# Substitutions in an antibody Fv against H/ACA ribonucleoprotein complex subunit 2

The starting Fv covers the C-terminal helix and final phenylalanine of eukaryotic H/ACA ribonucleoprotein complex subunit 2, together with an N-terminal stretch and an acidic helix end nearby. All structures and effects described here are computed, not measured.

Target: MRYSNDTDCNSKIFPLAEKELQNKLIEFVQQAQQNGFVKKGANEATKALNRGKADIVIIAADTKPIEIVLHLPILCEDKNVPYVFVGSKAALGRACGVSRDVIAVAIINDKGKSAPSVETMKDEIEKLLF

Starting Fv: VH: QVQLQQSGADLVRPGASVKLSCTASGFTLTRNLIHWVKQRPEQGLEWIGRINPNNGKIKYAPKFQDKATLTADTSSNTAYLQLSSLTSEDTAVYYCGRQREVASWGQGTTLTVSS VL: DIVMTQSQKLMSTSVGDRVSITCKASQIVDSYVAWYQQKPGQSPKPLIYLAKRRYTGVPDRFTGSGSGTDFTLTINNVQSDDLADYFCLQIDKNPFTFGAGTKLELK

This is the structural model for those sequences.
């Protein structure tokens, strides 16, 4: 039996940021990249999660096929790391300062140093899973 | 079967402390944020705070900052709410609930504070 | 603290009706509102989050709407099992705050 909201992609792509939050997330990724706190790609996000270095994971919902990133929500849940989908891998790539699409990023910490505003962004993502 | 099992009803005297428990079965506590809520008939539902059992980070409602202490014991898969300096205002039903999952609140613990 | 006002304390309805339960926030909370159902002697049961999204397992006759300060829970085709208290909750600002509730009963 299923009672999911018709406007989201049910449990596969959840949580999906609305436009205002997506803009905040893209700006946050740009800032984190400029300060050296971004790992780009699904494999790099997986490594950061397994090493206990990931503060936030951001995943592109338009990844084709979506199955190549669906282990990330599971791993984030196992590590209790906030994660969120954004609509565009192209936008995520531009936020990372590269000309290619980026299907996932991890925002990392390094020896107690964290990306600017990371705690505020964690709070925003937690609101999506209430 | 997934559930949060809360400790039984308790009767305590003013000035004492009490520690209420919330044990997860069918899922791992560290995969969840655990919330605590107080319910009184005339004052309704009040959010106390939440804990991340994986890293121990807590948010408290300011009203409960000096009244409540949230903890978690991952080895017993149990979250705790400790209430200190009890008064009659602490008489209530206390619920624990997990974020991220459908309909997974505990059954509630009735606490009575009486002389 | 943000006050969540449910102006309807008690609503009478009949099976098969459509009812709307309202909730108004004292400050803008965007879409960070959830809805809960509580039956006598039971714990609250989550219905809606992010103003509009149903939790898994919630019947589609429950719909949420609104943003900013004005929020509505609509129950289409009311069933006898839907007779309960309904609470809104804002989670935009600490402390998270509940409405006082709306009781839905049969005529």
């Amino acid at each position: 039996m299923r009672y999911s909201n018709d406007t989201d992609c049910n449990s596969k792509i959840f949580p999906l940021a609305e436009k205002e939050l997506q803009n905040k997330l893209i700006e946050f990724v740009q800032q984190a990249q400029q300060n050296g706190f971004v790992k780009k790609g699904a494999n790099e996000a997986t490594k950061a999660l397994n090493r206990g270095k990931a503060d936030i994971v951001i995943i592109a919902a338009d990844t084709k096929p979506i199955e190549i990133v669906l282990h990330l929500p599971i791993l984030c849940e196992d590590k209790n790391v906030p994660y969120v989908f954004v609509g565009s891998k192209a936008a995520l790539g531009r936020a990372c300062g590269v000309s290619r699409d980026v299907i996932a990023v991890a925002i990392i910490n390094d020896k107690g140093k964290s990306a600017p505003s990371v705690e505020t962004m964690k709070d925003e993502i937690e609101k999506l899973l209430f | 079967q997934v559930q949060l099992q809360q400790s039984g009803a308790d009767l305590v005297r003013p000035g004492a402390s009490v520690k209420l428990s919330c044990t997860a079965s069918g899922f791992t506590l560290t995969r969840n944020l655990i919330h605590w809520v107080k319910q009184r008939p005339e004052q309704g539902l009040e959010w106390i705070g939440r804990i991340n059992p994986n890293n121990g980070k807590i948010k408290y409602a300011p009203k409960f900052q000096d009244k409540a202490t949230l903890t978690a014991d991952t080895s017993s898969n149990t979250a705790y709410l400790q209430l200190s300096s009890l008064t009659s205002e602490d008489t209530a039903v206390y619920y624990c609930g997990r974020q991220r999952e459908v309909a997974s609140w505990g059954q509630g613990t009735t606490l009575t504070v009486s002389s | 603290d943000i006050v969540m006002t449910q102006s309807q304390k008690l609503m009478s309805t009949s099976v098969g009706d459509r009812v709307s339960i309202t909730c108004k926030a004292s400050q803008i909370v965007d879409s960070y509102v959830a809805w809960y159902q509580q039956k006598p002697g039971q714990s609250p049961k989550p219905l809606i989050y992010l103003a509009k999204r149903r939790y898994t397992g919630v019947p589609d006759r429950f719909t949420g709407s609104g943003s900013g300060t004005d929020f509505t829970l609509t129950i289409n085709n009311v069933q006898s099992d839907d007779l309960a208290d309904y609470f809104c909750l804002q989670i935009d600002k600490n402390p998270f705050t509940f409405g006082a509730g709306t009781k839905l009963e049969l005529k």

Numbering is sequential along each chain. Binder residues are marked VH or VL, and unmarked residues belong to the target.

## Variant 1: VL tyrosine 32 to tryptophan

VL Tyr32, in CDR-L1, rests against Lys127. With tryptophan, predicted binding weakens sharply. No reliable pose emerges, so contacts cannot explain the loss, and the substitution is dropped.

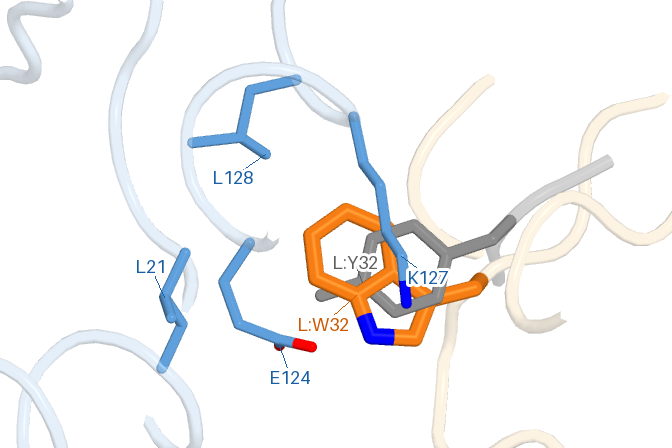
VL tyrosine 32 to tryptophan near Glu124 and Lys127, with the old side chain gray, the new one orange and target residues blue. Here and below, any dashes link polar atoms that lie close in one sampled model; the text counts only contacts that most of the models share.

## Variant 2: VH asparagine 54 to glycine, VL arginine 53 to tyrosine

VH Asn54 (CDR-H2) touches Asn80 and hydrogen-bonds to the Lys79 backbone, while VL Arg53 (CDR-L2) forms a salt bridge with Glu18. The modelled interface is worse than the starting one. In a shifted pose, glycine only grazes Asn80 and tyrosine meets Glu18 without a complementary charge. Either change could be responsible, and neither is kept.

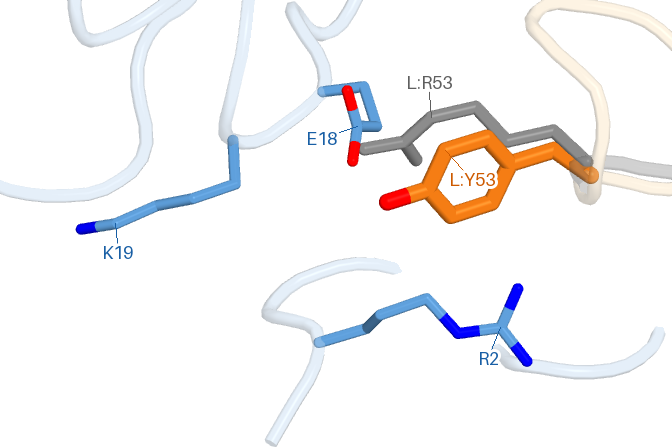
VL arginine 53 to tyrosine near Glu18, with the old binder overlaid on the new pose.

## Variant 3: VH arginine 100 to glycine, VL tyrosine 32 to phenylalanine, VL arginine 53 to lysine

VH Arg100 (CDR-H3) lies against Leu129, sharing a backbone hydrogen bond. VL Tyr32 contacts Lys127, and VL Arg53 pairs with Glu18. The complex is expected to form far less readily. Without a dependable pose the cause is unresolved, and the starting design stands.

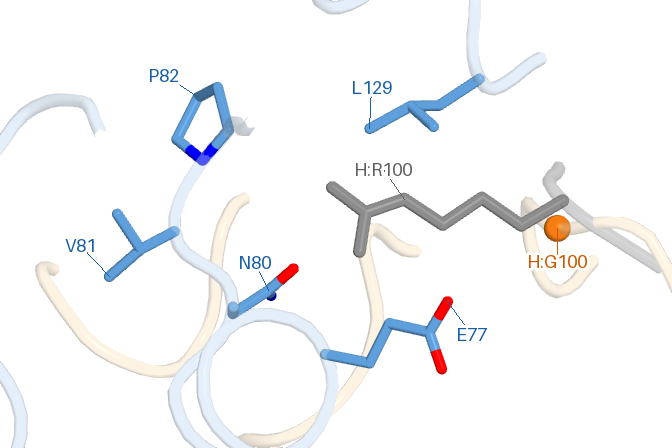
VH arginine 100 to glycine near Glu77 and Leu129.

## Variant 4: VH glutamine 99 to asparagine, VL leucine 50 to glutamine, VL phenylalanine 96 to tyrosine

VH Gln99 (CDR-H3) bonds to the Glu126 backbone and contacts Leu129 and Phe130. VL Leu50 (CDR-L2) touches Leu128, and VL Phe96 (CDR-L3) touches Phe130. This variant outperforms the starting design in predicted binding, and all three substitutions are carried forward.

VL Gln50 retains Leu128 and adds a hydrogen bond to the Glu18 backbone, which leucine's side chain cannot make. VH Asn99 loses the Glu126 bond but, like VL Tyr96, stays against Phe130. The pose shifts, bringing VH Trp47 and VH Trp105 onto that ring. The gain may reflect this repacking as well as the new bond.

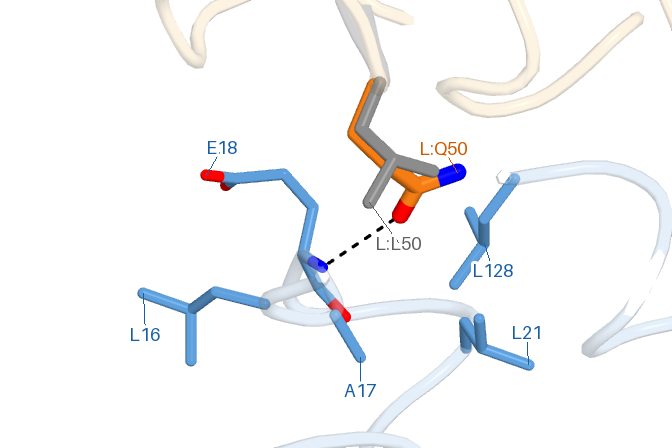
VL leucine 50 to glutamine near Glu18 and Leu128, with the old binder overlaid on the new pose.

## Variant 5: VL tyrosine 32 to tryptophan, VL tyrosine 55 to histidine

VL Tyr32 now hydrogen-bonds to Glu124 besides touching Lys127, and VL Tyr55 (CDR-L2) contacts Phe14. With these substitutions, predicted binding weakens. Tryptophan reaches Leu128 but gives up the Glu124 bond, histidine leaves Phe14 for Asp8, and the shifted pose separates VH Arg31 from Asp78. These losses probably outweigh the gains, and both tyrosines stay.

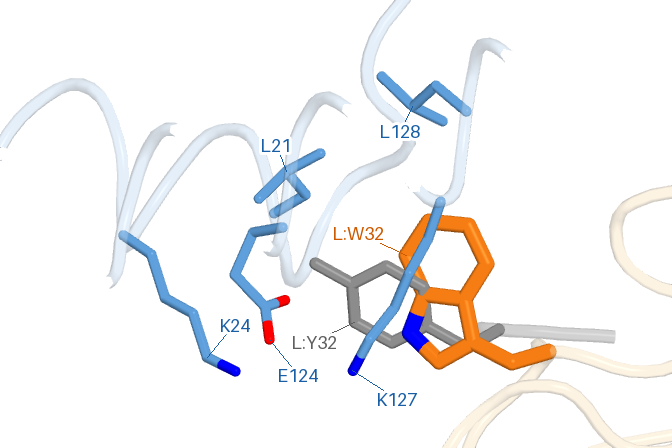
VL tyrosine 32 to tryptophan near Glu124, Lys127 and Leu128.

## Variant 6: VH arginine 100 to tyrosine, VL arginine 53 to tyrosine

VH Arg100 now lies against Glu77, while VL Arg53 touches Leu16 and pairs with Glu18. The computed interface is much worse than that of the best design so far. The tyrosines add contacts, with Tyr83 and Leu129 in VH and Ala17 in VL, but removing positive charge beside two glutamates probably costs more. Both are discarded.

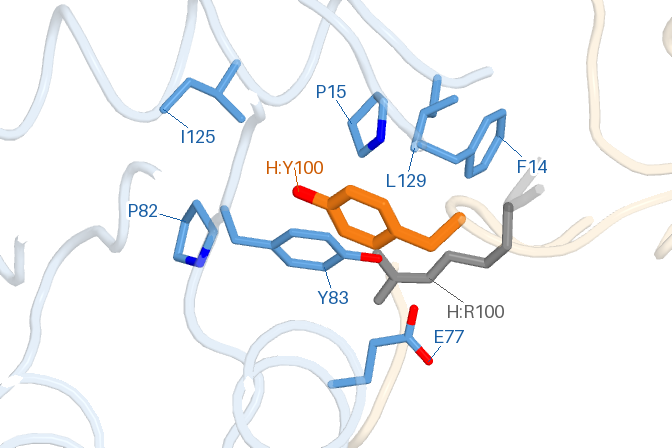
VH arginine 100 to tyrosine near Glu77, Tyr83 and Leu129.

## Variant 7: VH arginine 100 to asparagine, VL arginine 53 to tyrosine

The same arginines, facing Glu77 and Glu18, are replaced. The complex is predicted to form less readily, and the pair is dropped. VH Asn100 merely brushes Phe14 and Leu129, and VL Tyr53 again offers no salt bridge. The penalty is milder than in variant 6, suggesting that tyrosine's bulk at VH 100 adds a cost of its own.

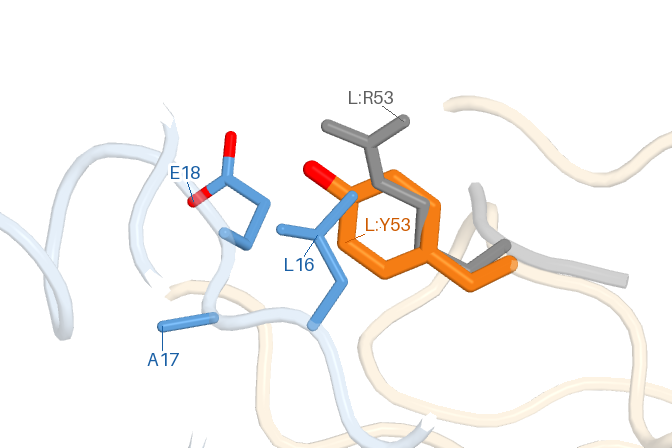
VL arginine 53 to tyrosine beside Leu16, Ala17 and Glu18.

## Variant 8: VH arginine 100 to glutamine, VH glutamate 101 to leucine, VL tyrosine 49 to phenylalanine

In CDR-H3, VH Arg100 contacts Glu77 and VH Glu101 contacts Phe14. Framework VL Tyr49 covers Phe14 and Pro15 and bonds to the Leu16 backbone. This variant falls far below the best design so far in predicted binding and is set aside. The pose shifts, both new VH residues make only glancing contacts, and VL Phe49, lacking a hydroxyl, lies against Arg2 instead. Losing the hold on the Phe14 loop plausibly contributes.

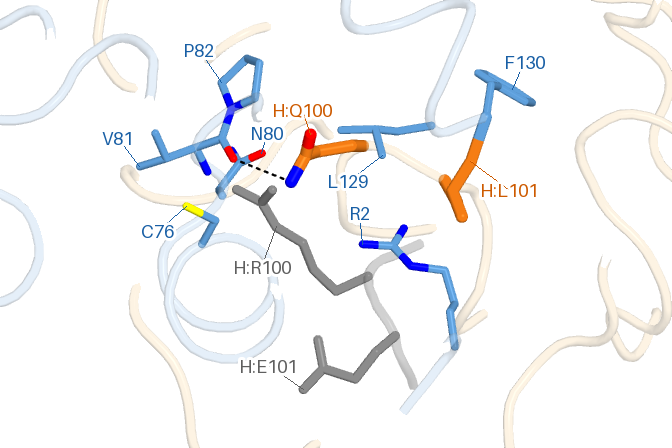
VH arginine 100 to glutamine and glutamate 101 to leucine near Arg2, Leu129 and Phe130, with the old binder overlaid on the new pose.

## Variant 9: VH asparagine 99 to aspartate, VL serine 31 to lysine, VL arginine 53 to histidine

VH Asn99 contacts Leu129 and Phe130, VL Ser31 (CDR-L1) touches Glu18 and bonds to Glu20, and VL Arg53 contacts Leu16 and Glu18. With these substitutions, predicted binding weakens greatly, so none is kept. In the shifted pose, lysine takes over the Glu18 salt bridge, but histidine has no stable partner and aspartate scarcely reaches Leu129. A negative charge probably suits this hydrophobic chain end poorly.

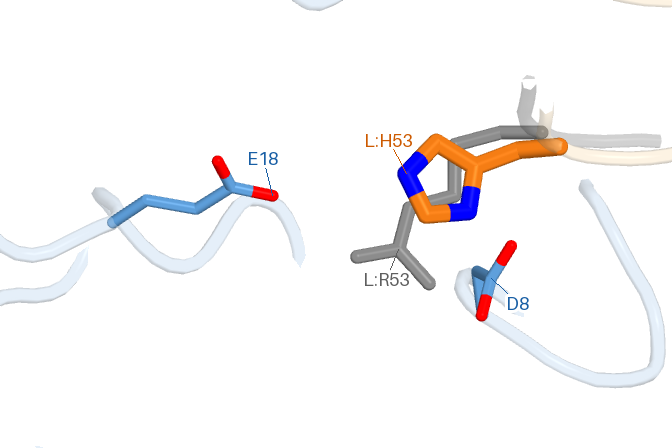
VL arginine 53 to histidine near Asp8 and Glu18, with the old binder overlaid on the new pose.

## Variant 10: VL glutamine 50 to leucine, VL arginine 53 to tyrosine, VL tyrosine 96 to phenylalanine

VL Gln50 and VL Arg53 both engage Glu18, and VL Tyr96 contacts Phe130. The modelled interface is far worse, and the variant is dropped. No trustworthy pose is available, though removing two polar partners of Glu18 is a possible cause.

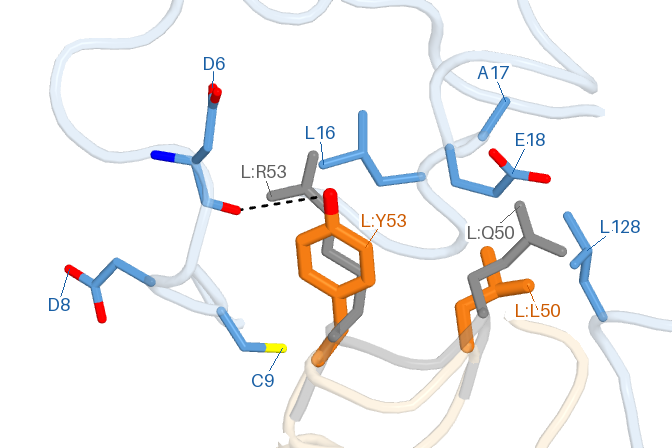
VL glutamine 50 to leucine and arginine 53 to tyrosine near Leu16, Glu18 and Leu128.

## Variant 11: VH threonine 30 to valine, VL tyrosine 49 to arginine

VH Thr30 (CDR-H1) bonds to Asn80 through its backbone, and VL Tyr49 spans Phe14 to Leu16. The complex is expected to form less readily, and neither change is retained. Valine preserves the backbone bond, whereas arginine keeps only the Phe14 contact. The loop probably suits a flat ring with a hydroxyl better.

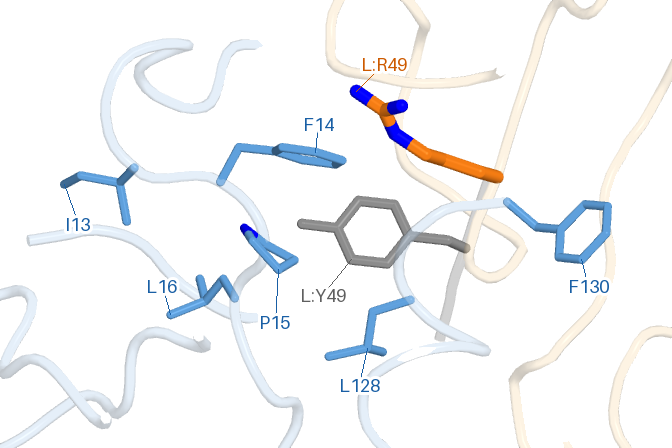
VL tyrosine 49 to arginine beside Phe14, Pro15 and Leu16.

## Variant 12: VH arginine 100 to tyrosine, VL tyrosine 32 to arginine

VH Arg100 faces Glu77, and VL Tyr32 engages Glu124 and Lys127. This variant greatly underperforms the best design so far in predicted binding and is discarded. VL Arg32 pairs with Glu124 but sits close to Lys24 and Lys127, where repulsion is likely. VH Tyr100 touches Glu77 and Leu129, again without a complementary charge.

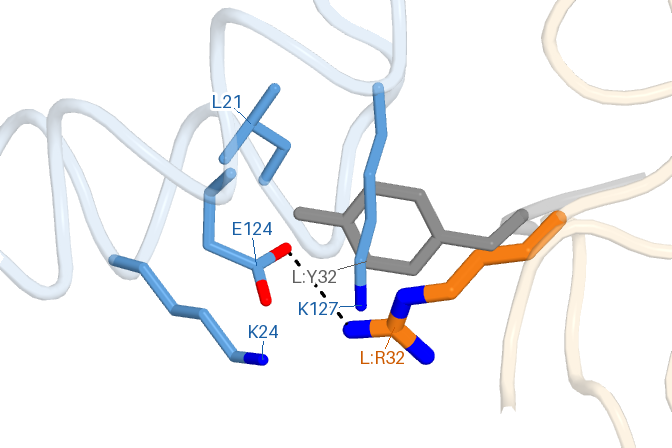
VL tyrosine 32 to arginine near Lys24, Glu124 and Lys127.

## Variant 13: VH histidine 35 to isoleucine, VL aspartate 30 to glycine

VH His35 (CDR-H1) touches Phe130 and bonds to the Leu129 backbone. VL Asp30 (CDR-L1) lies against the like-charged Glu20. With these substitutions, predicted binding improves, and both are carried forward.

Isoleucine offers Phe130 a nonpolar surface, VH Arg50 joins the packing around that ring, and VH Asn99 takes over bonding to the Leu129 backbone. Glycine hardly touches Glu20 and presumably relieves repulsion. Their separate contributions are unknown.

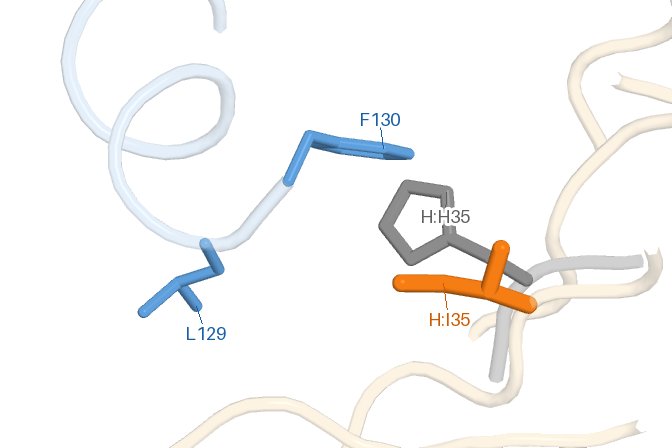
VH histidine 35 to isoleucine beside Leu129 and Phe130.

## Variant 14: VH asparagine 54 to alanine

VH Asn54 now touches and hydrogen-bonds to Asn80. The computed interface with alanine is better than that of the best design so far, and the substitution is kept. Alanine retains the contact without the bond, which therefore appears dispensable. The contacts do not explain the gain itself.

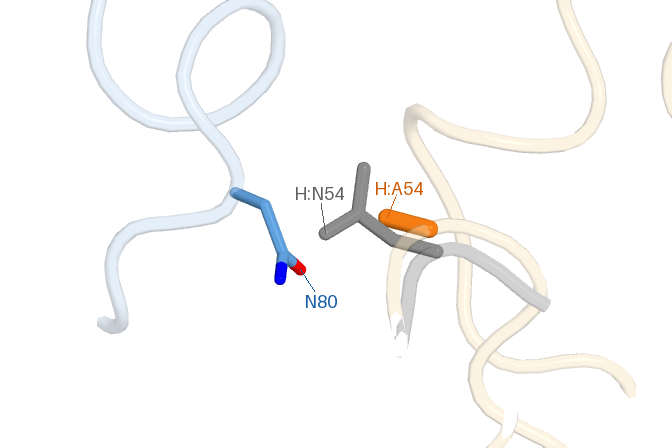
VH asparagine 54 to alanine beside Asn80.

## Variant 15: VH arginine 50 to phenylalanine, VH asparagine 52 to phenylalanine

In CDR-H2, VH Arg50 pairs with Glu126 and touches Phe130, while VH Asn52 bonds to Asn80. The complex is predicted to form far less readily, and both changes are dropped. The Fv adopts a different pose, with VH Phe52 on Phe130 and VH Phe50 lacking a steady partner. The lost polar contacts probably help position the loop.

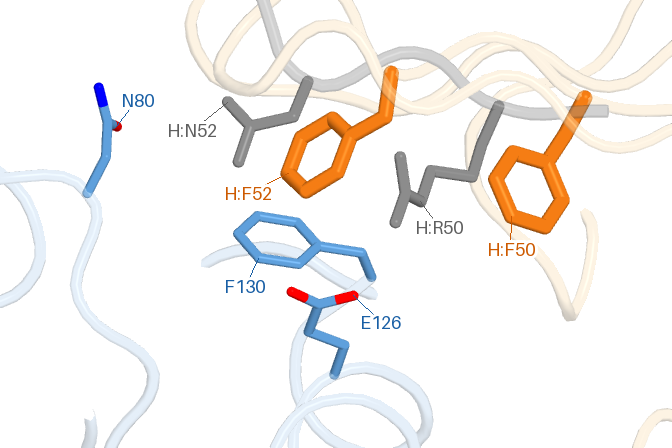
VH arginine 50 and asparagine 52 to phenylalanine near Asn80, Glu126 and Phe130.

## Variant 16: VH alanine 54 to valine, VH asparagine 99 to arginine, VL tyrosine 55 to histidine

VH Ala54 touches Asn80, VH Asn99 bonds to the Leu129 backbone, and VL Tyr55 contacts Phe14. This variant trails the best design so far by a wide predicted margin and is set aside. Valine and histidine keep their partners. Arginine touches Leu129 and Phe130 without the backbone bond, and its length may explain why VH Leu33 and VH Arg50 lose Phe130.

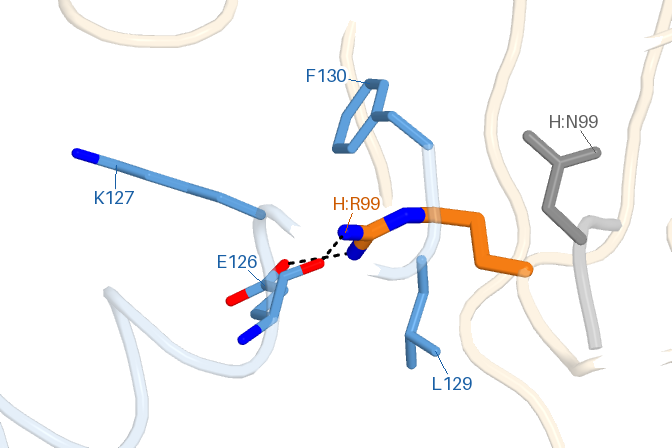
VH asparagine 99 to arginine near Glu126, Leu129 and Phe130.

## Variant 17: VH asparagine 55 to serine, VH asparagine 99 to threonine, VL serine 31 to alanine

VH Asn55 (CDR-H2) grazes Asn80, VL Ser31 grazes Glu18 and Glu20, and VH Asn99 bonds to Leu129. With these substitutions, predicted binding weakens sharply, and none is kept. Serine and alanine remain peripheral. Threonine touches Leu129 and Phe130 but lacks the backbone bond, making it the likeliest cause, although it is not tested alone.

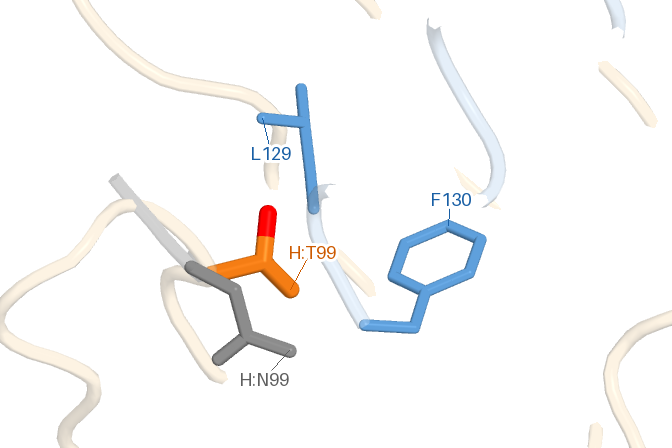
VH asparagine 99 to threonine beside Leu129 and Phe130.

## The final design and what the target favors

The best design overall is variant 14, which also carries the substitutions of variants 4 and 13. Its predicted binding is far better than that of the starting Fv, and its interface is modelled with confidence.

Final Fv: VH: QVQLQQSGADLVRPGASVKLSCTASGFTLTRNLIIWVKQRPEQGLEWIGRINPANGKIKYAPKFQDKATLTADTSSNTAYLQLSSLTSEDTAVYYCGRNREVASWGQGTTLTVSS VL: DIVMTQSQKLMSTSVGDRVSITCKASQIVGSYVAWYQQKPGQSPKPLIYQAKRRYTGVPDRFTGSGSGTDFTLTINNVQSDDLADYFCLQIDKNPYTFGAGTKLELK

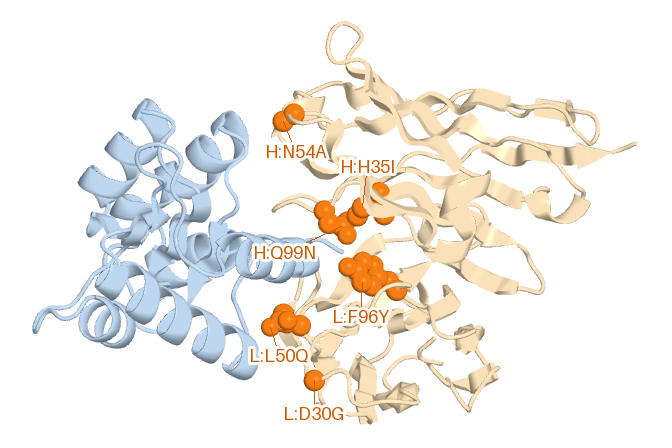
The final complex, with the target pale blue, the binder pale orange and side chains that differ from the start as orange spheres.

The predictions favor a largely nonpolar pocket for Phe130, lined by VH Leu33, VH Ile35, VH Trp47, VL Ile91 and VL Tyr96, with VH Asn99 bonding to the neighboring Leu129 backbone. Around it they favor positive side chains facing acidic ones: VH Arg31 at Asp78, VH Arg100 at Glu77, VH Arg50 and VH Lys59 at Glu126, and VL Lys52 and VL Arg53 at Glu18.

Neutral hydrogen-bonding residues complete the modelled interface, with VL Tyr32 at Glu124, VL Tyr49 along the Phe14 loop, VL Gln50 at the Glu18 backbone and VH Asn52 at Asn80. Small residues suit VH 54 and VL 30.

The predictions disfavor trading the charge-paired arginines for aromatic rings, replacing the tyrosines at VL 32 and VL 49, placing like charges near Glu20 or Lys127, and putting charged or branched side chains at VH 99. Most of these preferences are inferred from combined substitutions, so the role of any single position remains tentative.